# Shaping a minibinder against a Paenibacillus RPN8/RPN11 protein

The starting design is a 65-residue, three-helix minibinder that rests mainly through helices 1 and 3 on its target, the proteasome lid subunit RPN8/RPN11 from Paenibacillus.

Target sequence: MTQDDGSLTYTLSANAYTELLARCRSELPNEACGLLIGSNTNHAIIDGVLPIKNVHPNPRSAFAFEPAAWISAMYQLQVNKQHLVGYYHSHPRSIPIPSTSDSAGSPPQAGAITLIVSFFTHEPVIRAYWKPSDEWLPVELCIEHVQPDNKQAD

Starting design: MEKEQVKRFVELLKEVAEEFENGNPKFRKVVEEFEKDLDENPGIDDEDMDSLLEEFVEKVLSVLR

Predicted starting complex, target first:
């Protein structure tokens, strides 16, 4: 049940979760960034990841989408009949809380969420946020990697 | 492509153009011209929309390269 106080529960599919972590790890020690995409009629389901090259001059602690890659990815969504659910970036050494510099790389679109993947702890932590105006608001994220009490081995 | 999906795409690119406006006025002009084309063709079908969008994206990428 979702409380209607300006938030929705988002779901990160098992495949998208695995891909997100792999892409973020492959960019270490730099921040990874990209798009969160969905093909489901439920626009709160993230079932794909589209990495975008980080061109920030200080890529270990900040990100900026390369403009041509960003636009090519957005066009690819249209061609593939996918929709944009939100954006992601990683924090290679910091906690999964938005920093003041995250606003420079954050897309301005209202309604899109942001996932931050933190490698501050040994086990990466993913947190979701929504920024409808000046503040980052936490968003509930359900990670669909296995049923909580029924793990899939095969 | 459906017109509502294209409109959402254009709104995103307008927001991106605002972020790049200080550094790339040609990008903004290309986005504005496409927005005008959409407004002038309210009944455009999906095939014509796909062609229009493809041309737009090519122009955008050429300005960014």
């Amino acid at each position: 049940m979702t409380q209607d106080d300006g938030s929705l529960t988002y779901t990160l599919s098992a495949n998208a979760y695995t891909e997100l972590l792999a892409r973020c790890r492959s960019e270490l020690p730099n921040e990874a960034c990209g798009l969160l995409i969905g093909s489901n009629t439920n626009h709160a389901i993230i079932d794909g990841v589209l990495p975008i090259k980080n061109v920030h001059p200080n890529p270990r602690s900040a990100f900026a989408f390369e403009p041509a890659a960003w636009i090519s990815a957005m066009y690819q969504l249209q061609v593939n009949k996918q929709h944009l659910v939100g954006y992601y970036h990683s924090h290679p050494r910091s906690i999964p809380i938005p920093s003041t510099s995250d606003s420079a790389g954050s897309p301005p679109q209202a309604g899109a969420i942001t996932l931050i993947v933190s490698f501050f702890t040994h086990e990466p932590v993913i947190r979701a946020y929504w920024k409808p105006s000046d503040e980052w608001l936490p968003v509930e994220l359900c990670i669909e990697h296995v049923q909580p009490d029924n793990k899939q081995a095969d | 492509m459906e017109k509502e999906q294209v409109k959402r795409f254009v709104e995103l690119l307008k927001e991106v153009a605002e972020e790049f406006e200080n550094g790339n006025p040609k990008f903004r002009k290309v986005v504005e011209e496409f927005e005008k084309d959409l407004d002038e063709n309210p009944g455009i079908d999906d095939e014509d929309m796909d062609s229009l969008l493809e041309e737009f994206v090519e122009k955008v990428l050429s300005v960014l390269r």

Binder F9, L12, L13, V16, F20, F27, L53, V57, V60, L61 and L64 form a hydrophobic face against the target helix spanning P67 to Q78. Binder L12 and E15 reach the target loop around P108 and Q109.

All structures and binding outcomes here come from prediction, not measurement. Each design adds substitutions to the working design, the best binder so far, and is compared with it.

## 1. V57->L and L64->F

What do V57->L and L64->F do in helix 3?

Result: Predicted binding is about the same, so neither is kept. L57 meets target Y75 as valine does, while F64 keeps target P67 and trades A68 for I71. Binder Q5 gains a hydrogen bond to the backbone of target Q78. The extra bulk seems tolerated but unrewarded.

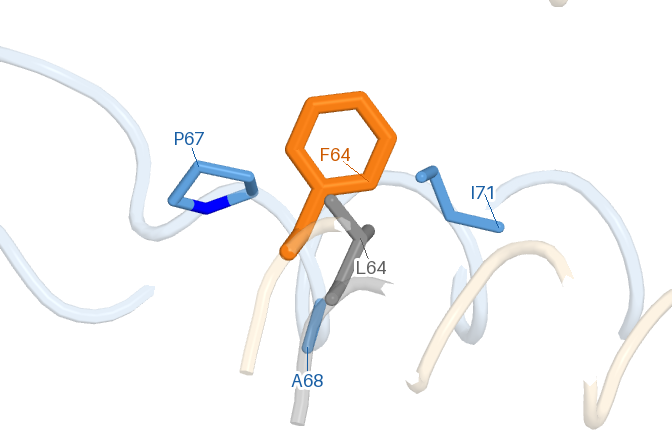
L64->F beside target P67, A68 and I71, with the old side chain gray, the new one orange and target residues blue. Dashes in these pictures mark polar contacts in a single prediction; a bond that most other predictions lack is treated as absent in the text.

## 2. F9->R and E19->H

How does helix 1 fare with F9->R and E19->H?

Result: The design is predicted to bind worse and is dropped. F9 lies against target M74 and Y75, whereas E19 only grazes W70 and S106. No reliable pose emerges, plausibly because charged arginine poorly replaces a ring on that nonpolar patch.

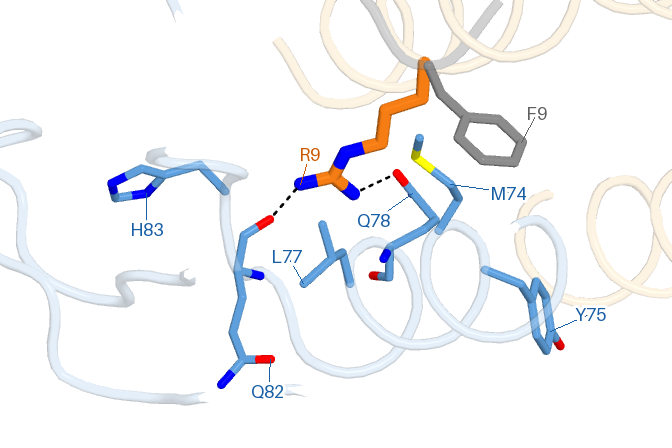
F9->R near target M74, Y75 and Q78.

## 3. V16->E and E54->S

What follows from V16->E in helix 1 and E54->S in helix 3?

Result: This pair is predicted to bind worse and is not kept. V16 contacts target W70, and E54 brushes Y75. The new placement is uncertain, but burying a carboxylate against tryptophan is a likely cost.

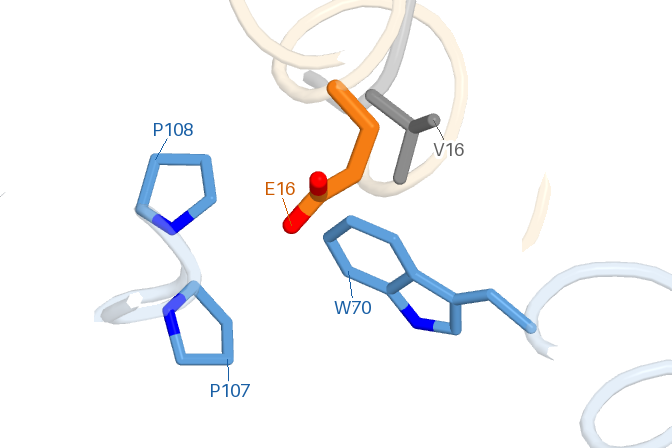
V16->E, laid onto the earlier design's pose, near target W70, P107 and P108.

## 4. E54->D, L61->G and R65->A

How do E54->D, L61->G and R65->A affect the binder's C-terminal end?

Result: The design is predicted to bind worse, so it is discarded. L61 covers target A68 and I71, while E54 and R65 make little or no contact. Glycine removes that cover and tends to loosen helices, which may explain the lack of a dependable pose.

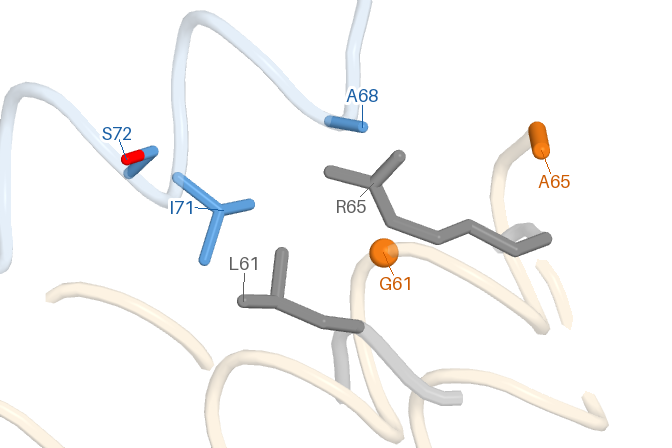
L61->G and R65->A by target A68, I71 and S72.

## 5. F9->N, L12->M and L61->K

What happens with F9->N, L12->M and L61->K together?

Result: The trio is predicted to bind worse and is set aside. The original residues touch target M74 and Y75, M74 and Q109, and A68 and I71, respectively. The new pose is unresolved. Methionine is a mild change, so polar asparagine and charged lysine are likelier culprits.

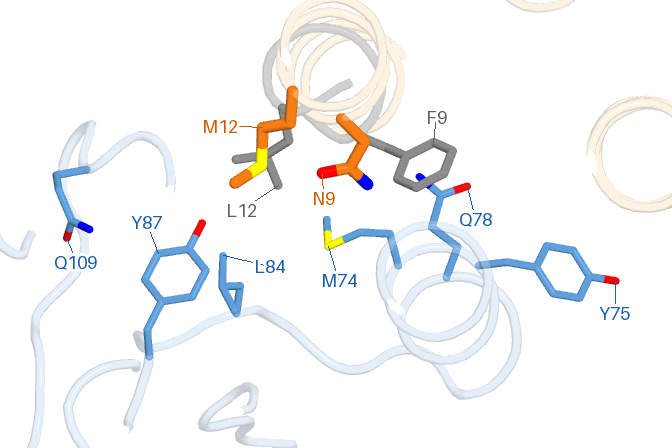
L12->M and F9->N near target M74, Y75 and Q109.

## 6. V16->Y and E35->D

What comes of V16->Y with E35->D in helix 2?

Result: This design is predicted to bind better and becomes the working design. The pose shifts, and where valine touches only target W70, tyrosine also reaches P67 and P107. Aromatic rings pair well with prolines, and position 35 makes no lasting contact, so Y16 is the probable contributor, though it is not tested alone.

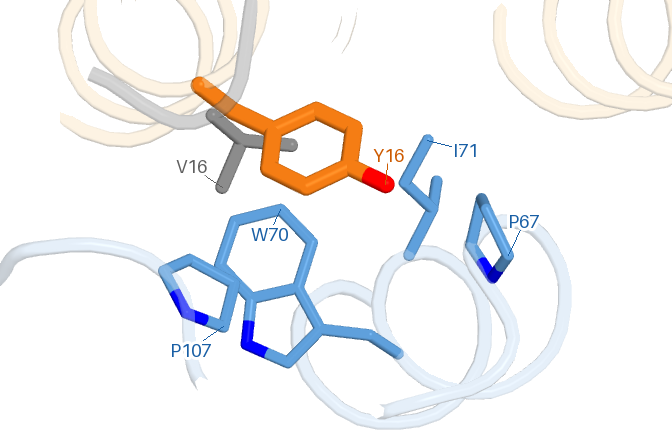
V16->Y among target P67, W70, I71 and P107.

## 7. L12->H and L61->V

How does the binder respond to L12->H and L61->V?

Result: It is predicted to bind far worse, and both leucines stay. L12 rests on target M74, and L61 on A68 and I71. The variant cannot be placed reliably. Histidine may be too polar beside methionine, and valine may be too short or too poor a helix former.

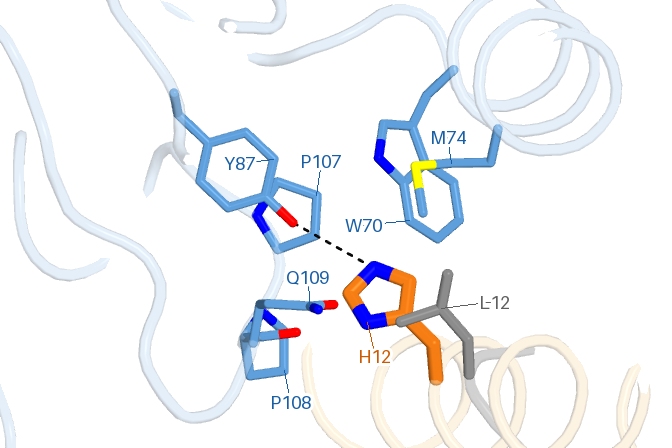
L12->H near target W70, M74 and P108.

## 8. F9->V and Y16->W

What is the effect of F9->V and Y16->W?

Result: The design is predicted to bind far worse and is rejected. F9 now spans target M74, Y75 and Q78, and Y16 fits among P67, W70 and P107. No trustworthy pose remains. Hydrophobicity alone seems insufficient: valine may leave a gap, and tryptophan may crowd its site.

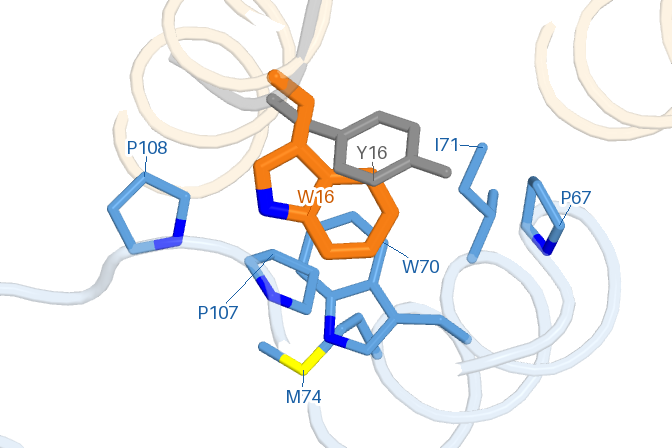
Y16->W, laid onto the earlier design's pose, near target P67, W70 and P107.

## 9. E19->F and F20->L

What do E19->F and F20->L do where helix 1 ends?

Result: The pair is predicted to bind better, and both are carried forward. E19 touches only target P108, but F19 lies along S106, P107 and P108. Position 20 leaves that loop and A104 for target P67, and binder Y16 adds target I71. Moving the ring to position 19 apparently keeps the proline-rich loop covered while freeing leucine to pack on the helix.

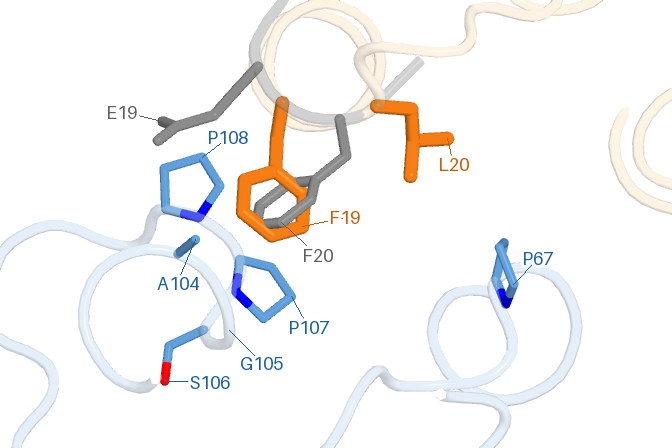
E19->F and F20->L by target P67 and A104 to P108.

## 10. Y16->R and L61->I

Where do Y16->R and L61->I lead?

Result: This design is predicted to bind far worse and is dropped. R16 keeps target W70, touches P108 and hydrogen-bonds to Y87, but gives up P67, I71 and P107. I61 keeps A68 and loses I71, and neighboring contacts rearrange. The hydrogen bond seemingly cannot repay the lost packing.

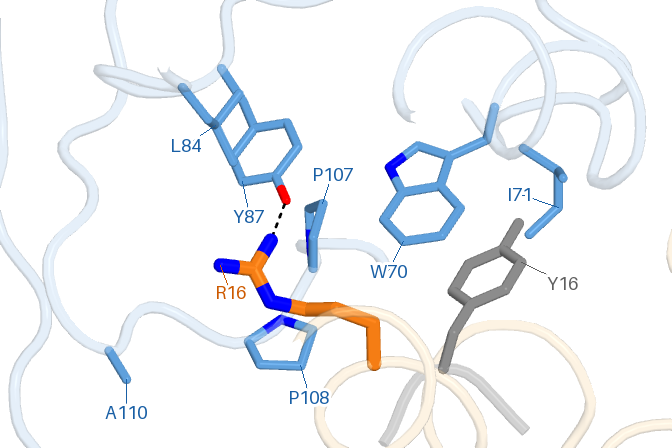
Y16->R near target W70, Y87 and P108.

## 11. E15->Q, L53->D and E54->D

How do E15->Q, L53->D and E54->D change things?

Result: The design is predicted to bind worse, so none is kept. Q15 just brushes target P108. Both aspartates hydrogen-bond to target Y75, and D53 still lies against it, while binder F9 loses target Q78. Leucine's nonpolar cover of Y75 may be worth more than bonds that compete with water.

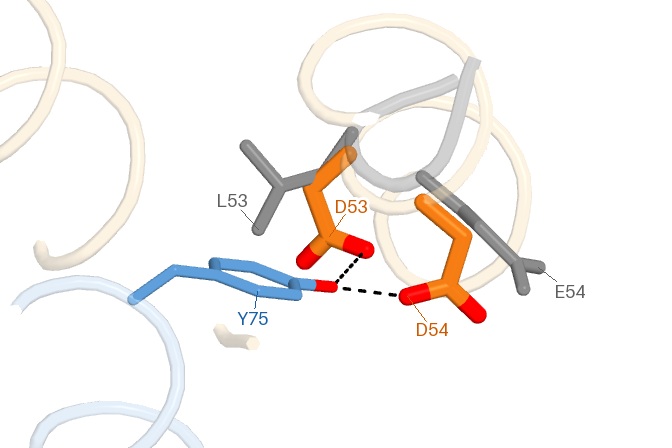
L53->D and E54->D beside target Y75.

## 12. L13->F and F27->L

What if leucine and phenylalanine trade places through L13->F and F27->L?

Result: The swap is predicted to bind far worse and is discarded. Both original residues press on target I71, and the variant has no credible pose. Composition is unchanged, which suggests that shape matters, either around I71 or within the binder's core.

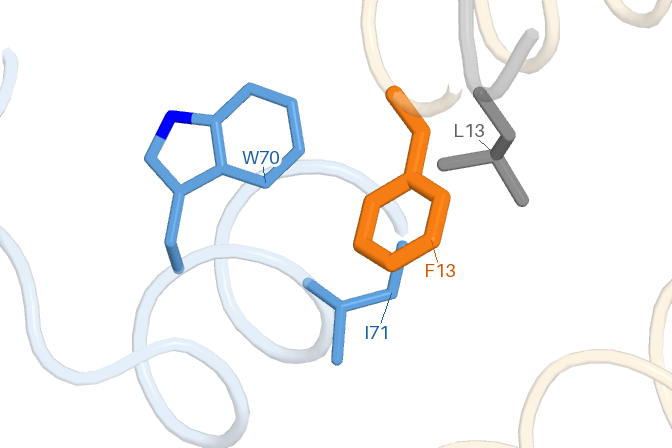
L13->F near target W70 and I71.

## 13. F19->W, V57->W and L61->F

What do the larger side chains of F19->W, V57->W and L61->F bring?

Result: The design is predicted to bind far worse and is not adopted. W19 adds target G105 and a hydrogen bond to the S106 backbone, and W57 adds I71 to Y75. However, F61 loses I71, and binder Q5 loses a hydrogen bond to target Q78. The combined bulk may disturb the fit.

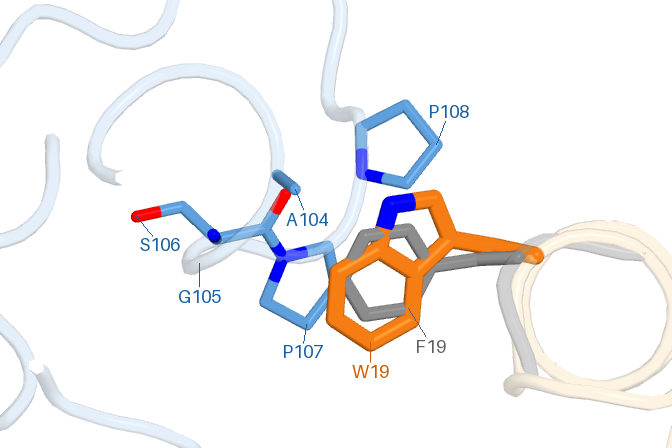
F19->W along target A104 to P108.

## 14. E15->D and V63->I

What difference do E15->D in helix 1 and V63->I in helix 3 make?

Result: This design is predicted to bind better and takes over as the working design. Neither position touches the target consistently, before or after. Binder L61 gains target S72, but the contacts do not really explain the improvement.

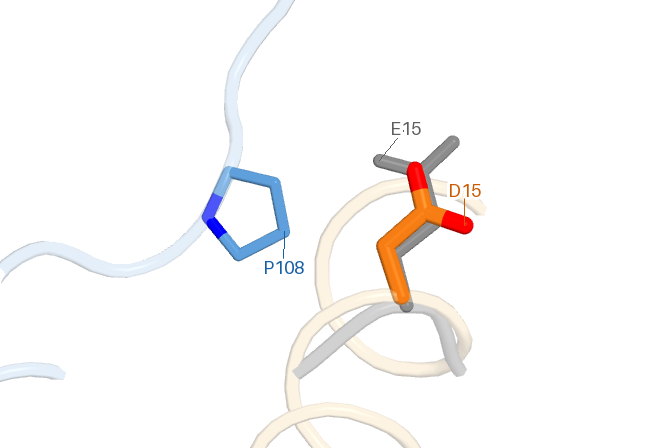
E15->D near target P108.

## 15. L12->I, E54->K and L61->I

How does the combination of L12->I, E54->K and L61->I fare?

Result: It is predicted to bind better, and all three are kept. I12 preserves leucine's contacts with target W70 and M74, and K54 skims Y75 as glutamate does. I61 retains only S72, leaving A68 and I71. These contacts offer no clear reason for the gain, but I61's presence here points toward R16 as the main problem in design 10.

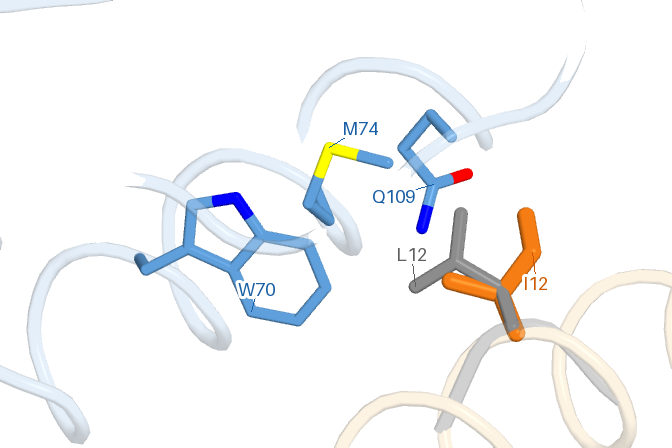
L12->I near target W70, M74 and Q109.

## 16. Q5->E and N24->A

What follows from Q5->E in helix 1 and N24->A in a loop?

Result: The design is predicted to bind far worse, so both are dropped. Q5 hydrogen-bonds to the side chain and backbone of target Q78, whereas E5 forms a salt bridge with K81. Glutamate lacks the amide's donor group, and an exposed ion pair may be poor compensation. Position 24 stays off the interface, though A24 could affect the fold.

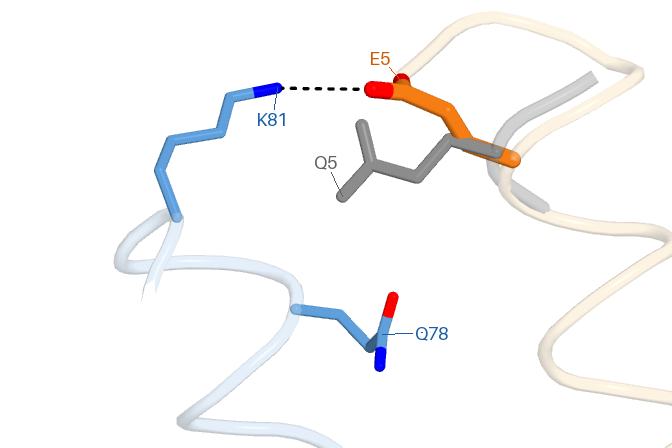
Q5->E by target Q78 and K81.

## 17. F9->K and F27->Y

What happens with F9->K and F27->Y?

Result: This pair is predicted to bind far worse and is set aside. F9 covers target M74, Y75 and Q78, and F27 meets I71. The variant's position is uncertain. A charge and a hydroxyl in these nonpolar surroundings could each be costly.

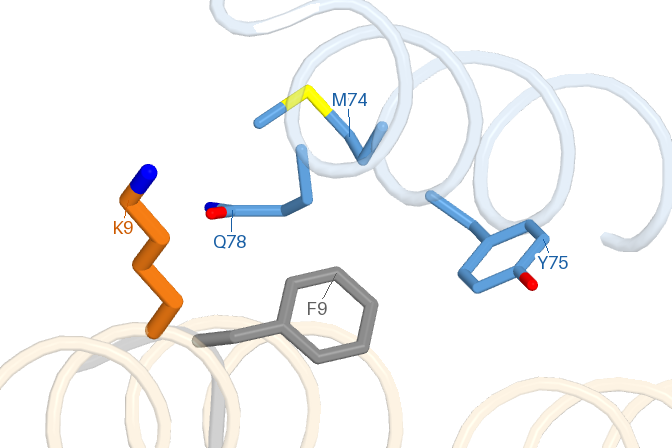
F9->K near target M74, Y75 and Q78.

## 18. Q5->R and F9->H

How do Q5->R and F9->H affect the start of helix 1?

Result: The design is predicted to bind far worse and is rejected. Both original residues engage target Q78, and no convincing pose survives their replacement. Histidine is smaller and more polar than phenylalanine, and arginine may be repelled by target K81.

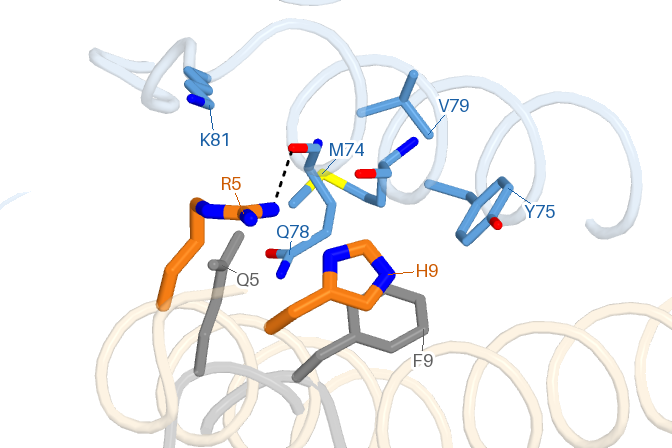
F9->H and Q5->R near target M74, Y75, Q78 and K81.

## 19. E18->D, E32->A and D37->F

What do E18->D in helix 1 and E32->A and D37->F in helix 2 change?

Result: Predicted binding is essentially level, and the working design stands. None of these positions holds a contact with the target, which probably explains the tolerance, although binder V60 slips off target I71.

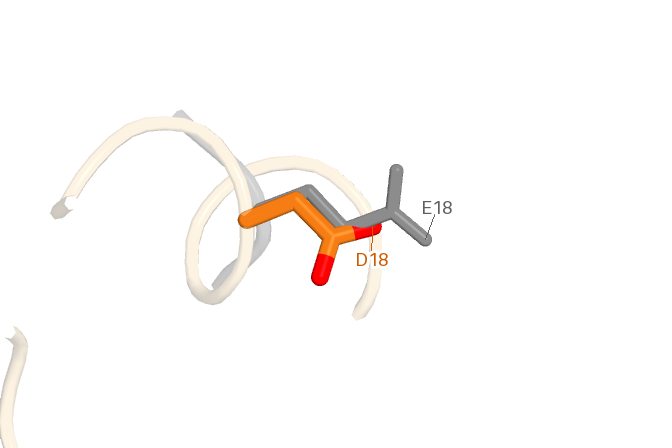
E18->D, with no target residue close enough to be drawn.

## The best design and what the target favors

Design 15 is the best overall and is predicted to bind far better than the start, with a confidently modelled interface. It carries L12->I, E15->D, V16->Y, E19->F, F20->L, E35->D, E54->K, L61->I and V63->I.

Final design: MEKEQVKRFVEILKDYAEFLENGNPKFRKVVEEFDKDLDENPGIDDEDMDSLLKEFVEKVISILR

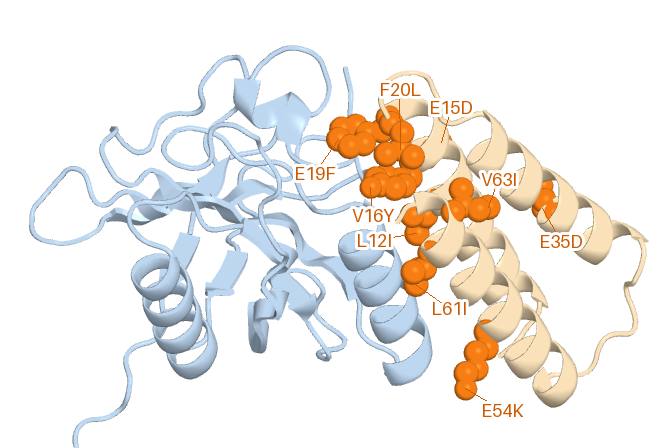
The final complex, with the target pale blue, the binder pale orange and side chains that differ from the start as orange spheres.

Because substitutions always come in groups, preferences at single positions are inferences. The predictions favor a closely fitted hydrophobic face on the target helix: binder F9 over target M74 and Y75, leucine or isoleucine at 12 against W70 and M74, and L13 with F27 around I71. They favor Y16 among target P67, W70 and P107, and F19 along the S106 to P108 loop, paired with L20 on P67.

On binder helix 3, the predictions favor nonpolar side chains, with L53 and V57 on target Y75, V60 and L64 on I71, and leucine or isoleucine at 61 near S72. At the edge, they favor the neutral amide of binder Q5 against target Q78.

They argue against charged or polar residues in the hydrophobic face, shrinking F9, and adding several bulky rings at once. A new hydrogen bond or salt bridge is best avoided when it displaces close packing or existing hydrogen bonds.